The target was a DNA-binding NarL/FixJ family response regulator from Duganella.

Target sequence: MTNLPAGRGDPSLLMRLSSAPIRVLIADDHEILREGVVSVLSAAAGVEVVGQADTGEMALALFERLRPDVTILDLKMPGMGGLRALKDMLCINRKARILALTTYHGDVLAREVMEAGAAGYLIKRAMRKELLEAVTNLANGHKYISLDVAMELGQHIDSEPLSARELEVLRLVSVGKTNREIAAQMGVSEETIKSHVKTILCKTRARDRTHAVAIALRRGMLMV

Starting minibinder sequence: RELTEEEKREMKRMEKEFYKLLRKFRAFQSGNGDGGHDDEDDDEREELTEQFEDMFWELIDFIL

Backbone model:
């Protein structure tokens, strides 16, 4: 097999004719969304959908085989989940351009996803206006974050994150557990749980534990 | 989701129409009639694509 890199390294030849299409992989477990996105992208000039997946495992397998320019990855898929798939794709190719696709517009999940190495974060509700721009930006080496999410990130840039223990306590609060029940489940005193709840209220600026759950869901500290 | 029964029924009706359009779109694109392509077929294809995309975006707004 002969390796001839010289012609490959001359981008001016491509500029004279036309750019090669952006090769896109879409991974989302919602068939209607996935089929619709494929149709929209296929109708756009300069974009080609090279694969579709409905699980994280399939997405990862297709990512490795197809080597797409941009991967649109739903964060909430059955099985391995989108965040794990994103991390595994980056282990395969650290330059991967992954656009996280999600219903969550809160700053906490967005920060986690971008810190994990995603190149973009797109709200599903914003796709009609932003999908092609996001794909194009990622293909050109830029990052993309939906406007509402970018504003949320800015508003909370200095906020202190919940610890792993605080998140576990809050998750158990969200499913209706009492402090006694949480204490029993976590093998600590009820006073320890009360202390965690107090800290959670402070960090979330919540008035009470019900309000803290609402804030956590809105900001993406908890996922349903 | 927190949809009313009326909203659930409307969503199912829209899903049925979405798949009907998708099926037509795929049949047009699959090349079932090789050598039958002309400018009128391209106009029909473009119109079908617009109908499909409009239904898609309406449905997505409804279910999200």

All structures and changes in binding described here were predicted by computation, and none was measured.

The first mutant changed the binder's tryptophan 57 to phenylalanine and glutamate 58 to threonine, and was computed to be favorable against the starting design. The smaller ring kept the contacts with target Val40, Met127 and Arg128, while position 58 had no steady partner before or after. Elsewhere, binder Arg26 gained hydrogen bonds to target Ser39 and the Glu35 backbone. Neither mutation could be credited alone, and both went forward in the current lead.

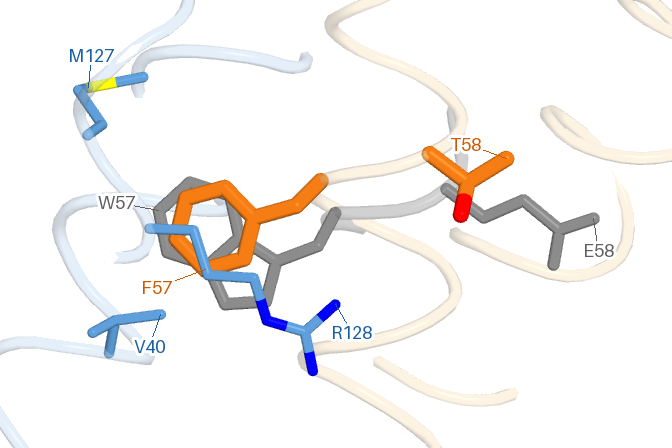
Tryptophan 57 to phenylalanine and glutamate 58 to threonine, with old side chains in gray, new ones in orange, and target Val40, Met127 and Arg128 in blue. Only one of the repeated predictions is pictured each time, with dashes for its possible hydrogen bonds; a bond that most other predictions lack is treated as absent in the text.

Leucine 22 to lysine, glutamate 53 to tyrosine and aspartate 54 to tyrosine were together computed to be unfavorable relative to the current lead. Lys22 formed a salt bridge with target Glu35, and Tyr53 rested against target Val40. However, position 54 lost its salt bridge to target Arg128, and binder Tyr19 and Arg26 lost hydrogen bonds. Those losses probably outweighed the gains.

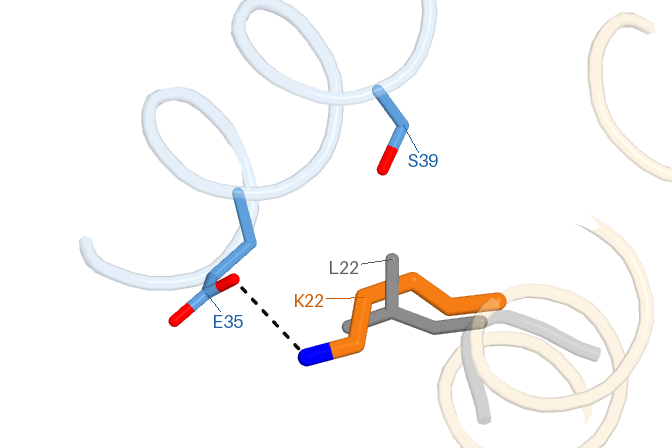
Leucine 22 to lysine, beside target Glu35 and Ser39.

A mutant combining phenylalanine 57 to leucine, isoleucine 60 to phenylalanine and isoleucine 63 to lysine was computed to be strongly unfavorable. It could not be placed reliably on the target, so its contacts were unknown. The original residues had covered a largely nonpolar surface including target Ile32, Leu33, Val40 and Met127, where altered shapes or an added charge may have spoiled the fit.

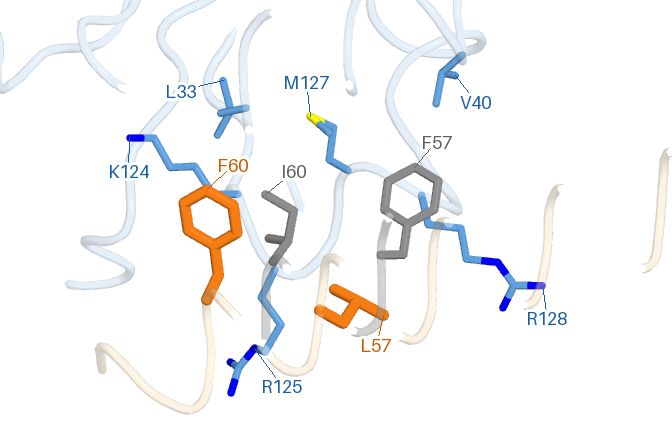
Isoleucine 60 to phenylalanine and phenylalanine 57 to leucine, near target Leu33, Val40, Met127 and Arg128.

Changing leucine 22 to glutamine, phenylalanine 56 to tyrosine and isoleucine 60 to arginine was also computed to be strongly unfavorable, and gave no dependable complex. Binder Phe56 had lain against target Leu33, Gly36, Val37 and Val40, with binder Ile60 sharing Leu33. Burying a hydroxyl or a charge there would likely be costly, though the mutations were not separated.

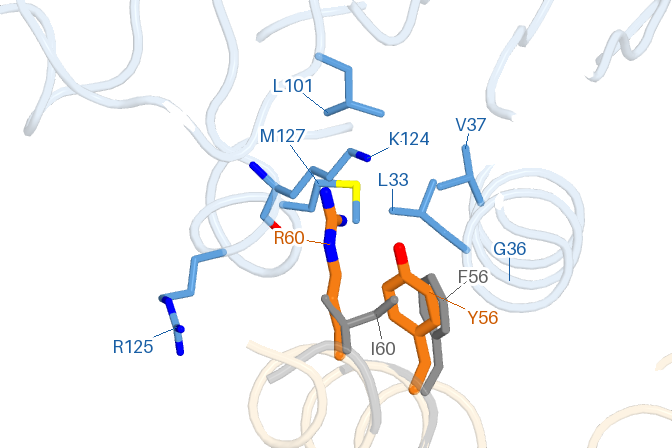
Phenylalanine 56 to tyrosine and isoleucine 60 to arginine, overlaid on the current lead's pose near target Leu33, Gly36, Val37 and Met127.

Next came arginine 26 to leucine, aspartate 61 to glutamate and isoleucine 63 to threonine, a set computed to be strongly unfavorable. Leucine could not replace the arginine's salt bridge and hydrogen bonds at target Glu35 and Ser39. The smaller Thr63 only grazed target His30 and left Ile32, while position 61 switched its salt bridge from target Arg125 to Arg128. The losses at 26 and 63 seemed the likelier causes.

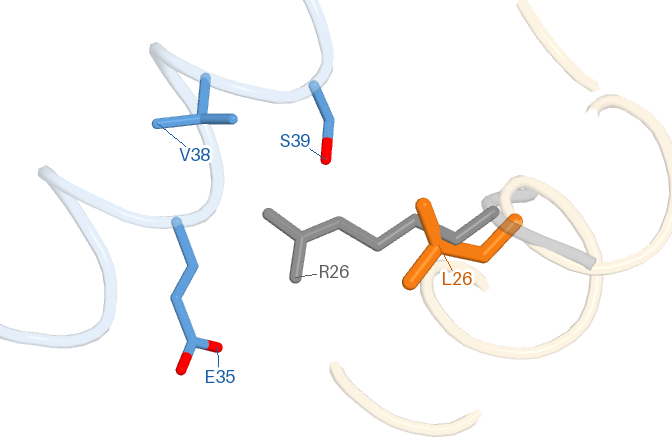
Arginine 26 to leucine, with target Glu35, Val38 and Ser39.

Tyrosine 19 to tryptophan, made alone, was computed to be favorable. The tyrosine had hydrogen-bonded to target Glu31 and touched Ile32, whereas the tryptophan spread across Glu31, Ile32 and Glu35. Its broader ring apparently repaid the loss of both the hydrogen bond and binder Leu22's contact with Glu35. This mutant became the current lead.

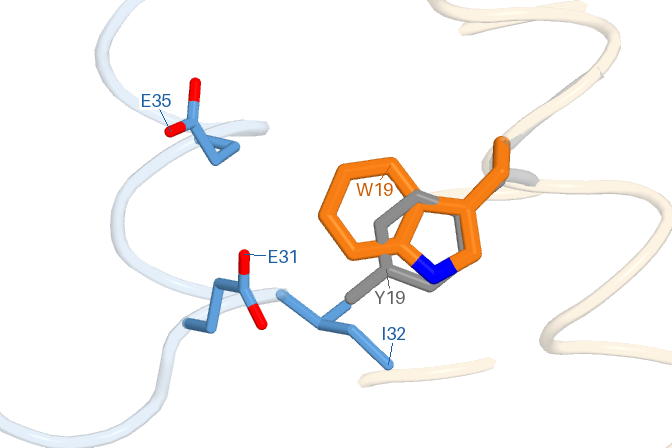
Tyrosine 19 to tryptophan, with target Glu31, Ile32 and Glu35.

The mutation of phenylalanine 25 to isoleucine was computed to be neutral and was not kept. The ring had contacted target Ser39 and Ala43, while isoleucine scarcely reached Ser39. New contacts from binder Phe18 and Glu53 may have offset this and the loss of binder Arg26's hydrogen bonds.

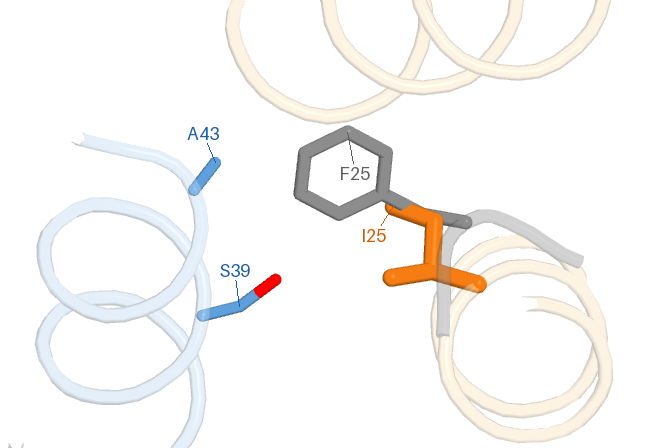
Phenylalanine 25 to isoleucine, beside target Ser39 and Ala43.

Phenylalanine 18 to isoleucine was computed to be strongly unfavorable, leaving no trustworthy bound arrangement. Phe18 had covered target Ile32 and Gly36. Glycine leaves a shallow hollow on a helix, which a flat ring plausibly filled better than a shorter, branched side chain could.

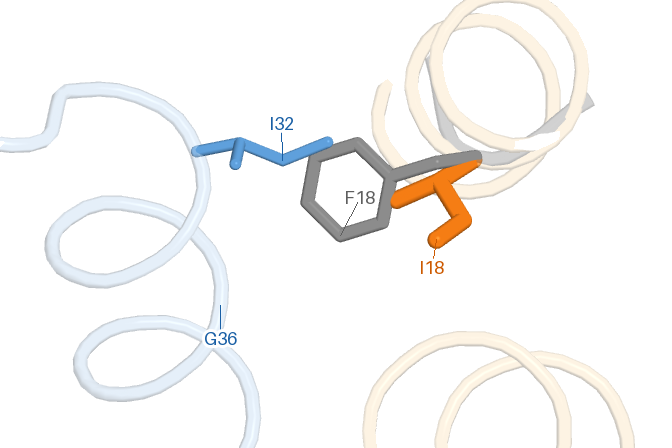
Phenylalanine 18 to isoleucine, with target Ile32 and Gly36.

Taken together, arginine 1 to lysine, phenylalanine 18 to tryptophan and leucine 64 to tyrosine were computed to be unfavorable. Position 1 stayed out of contact, Trp18 added target Glu35 to its partners, and Tyr64 reached target Leu33 and hydrogen-bonded to His30. Against this, binder Asp61 lost its salt bridge to target Arg125, and binder Phe25 left target Ala43. These mixed changes did not clearly explain the result.

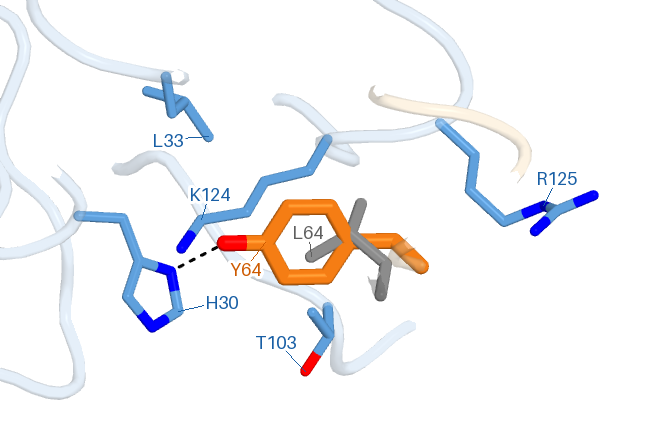
Leucine 64 to tyrosine, among target His30, Leu33, Thr103, Lys124 and Arg125.

The pairing of arginine 26 to tyrosine with phenylalanine 56 to alanine was computed to be strongly unfavorable. No reliable complex emerged. The mutant lacked both the charge that had met target Glu35 and the ring that had covered the patch around target Val37, and either loss could have been responsible.

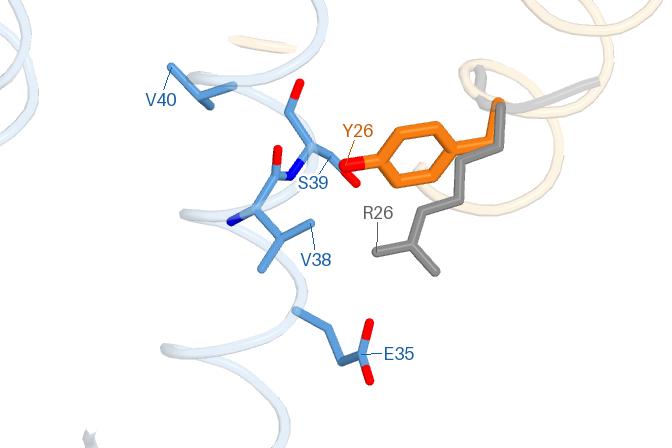
Arginine 26 to tyrosine, overlaid on the current lead's pose near target Glu35, Val38, Ser39 and Val40.

On its own, arginine 26 to glutamate was computed to be unfavorable. The salt bridge and hydrogen bonds gave way to a negative charge close to target Glu35. The likely repulsion supported a preference for positive charge at this position.

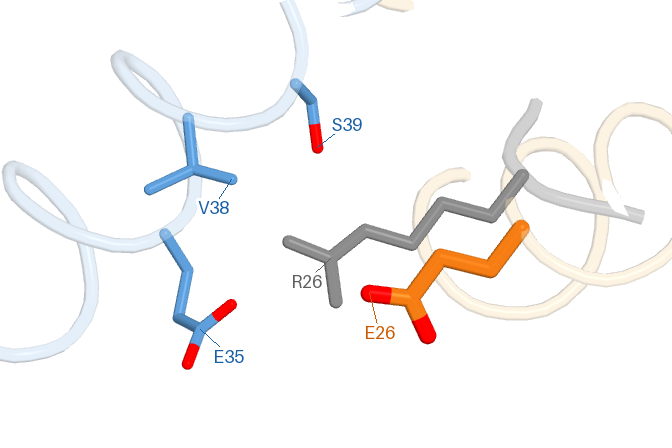
Arginine 26 to glutamate, with target Glu35, Val38 and Ser39.

A mutant carrying glycine 31 to lysine, aspartate 61 to glutamate and leucine 64 to tyrosine was computed to be favorable and became the current lead. Lys31 had no steady partner. The longer Glu61 formed a salt bridge with target Arg128 while lying against Arg125, and Tyr64 again added target Leu33 and the hydrogen bond to His30. Binder Thr58 now hydrogen-bonded to Arg128, and binder Phe56 and Ile60 reached target Met127. A closer fit at the binder's C-terminal end was a plausible explanation, but Glu61 and Tyr64 had each appeared in an unfavorable mutant, so the gain could be assigned only to the whole set.

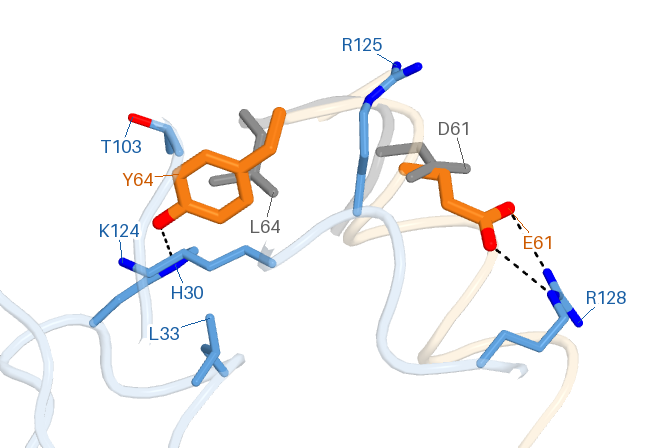
Leucine 64 to tyrosine and aspartate 61 to glutamate, near target His30, Leu33, Arg125 and Arg128.

Leucine 22 to alanine with arginine 26 to tyrosine was computed to be strongly unfavorable. Position 22 lost an already marginal contact. Tyr26 hydrogen-bonded to target Glu35 but gave up the salt bridge and the bond to target Ser39, suggesting that a neutral donor was a poor substitute for arginine, although the alanine may have contributed.

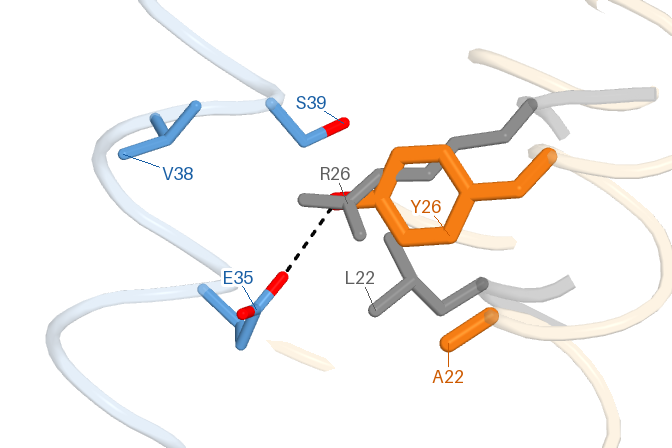
Arginine 26 to tyrosine and leucine 22 to alanine, beside target Glu35, Val38 and Ser39.

The effect of glutamate 2 to histidine plus glutamate 53 to alanine was computed to be neutral, and the current lead stood. Position 2 made no lasting contact, and position 53 only brushed target Val40 in either form, so there was probably little to lose.

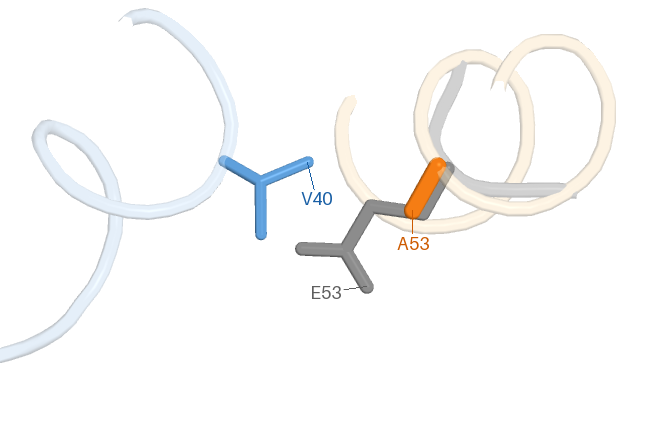
Glutamate 53 to alanine, near target Val40.

Glutamate 5 to proline, glutamate 44 to arginine and threonine 49 to asparagine were likewise computed to be neutral and were not carried forward. None of the original residues had steadily engaged the target, and among the replacements only Asn49 skimmed it, at target Ala43.

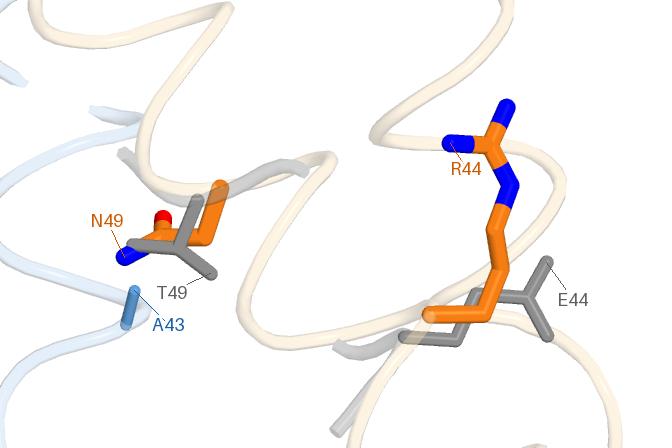
Threonine 49 to asparagine and glutamate 44 to arginine, with target Ala43.

Isoleucine 60 to phenylalanine, now as a single mutation, was computed to be strongly unfavorable, and the binder's placement became uncertain. Ile60 had fitted against target Leu33 and Met127, perhaps leaving too little room for a rigid ring. This mutation might therefore have been enough to undermine the earlier triple mutant that contained it.

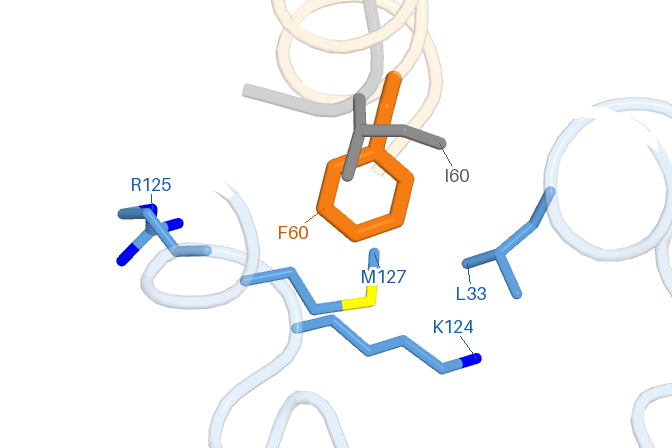
Isoleucine 60 to phenylalanine, among target Leu33, Lys124, Arg125 and Met127.

The best design overall carried Trp19, Lys31, Phe57, Thr58, Glu61 and Tyr64. It was computed to be strongly favorable relative to the start, with a confidently predicted interface.

Final sequence: RELTEEEKREMKRMEKEFWKLLRKFRAFQSKNGDGGHDDEDDDEREELTEQFEDMFFTLIEFIY

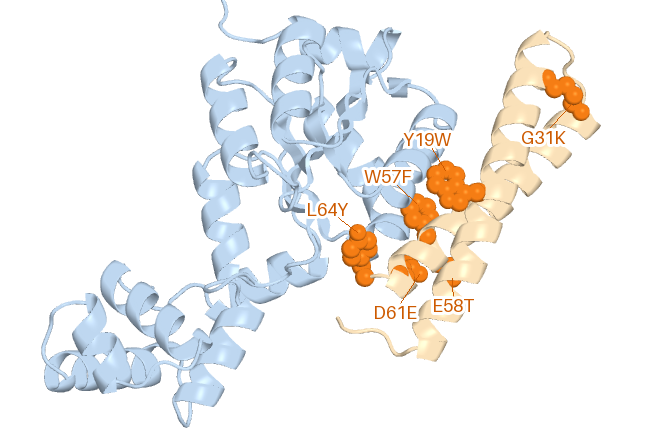
The final complex, with the target in pale blue, the binder in pale orange and side chains that differ from the start as orange spheres.

The predictions favored a binder that covered target Ile32, Leu33, Gly36, Val37, Val40 and Met127 with closely fitted nonpolar side chains: Phe18 and Trp19 on its first helix, and Phe56, Phe57, Leu59 and Ile60 on its second. Around that core they favored complementary charges, with binder Arg26 facing target Glu35 and Ser39, and binder Asp54 and Glu61 facing target Arg128, supported by a hydrogen bond from binder Thr58. At the C-terminus, the best model set nonpolar Ile63 and hydrogen-bonding Tyr64 against target His30. Binder positions 2, 5, 25, 44, 49 and 53 tolerated the substitutions tried. The clearest choices to avoid for predicted binding were isoleucine at 18, phenylalanine at 60 and a negative charge at 26. Combined mutants also argued, less directly, against neutral residues at 26, removing the acid at 54, shrinking 56, or adding polar groups at 56, 60 or 63.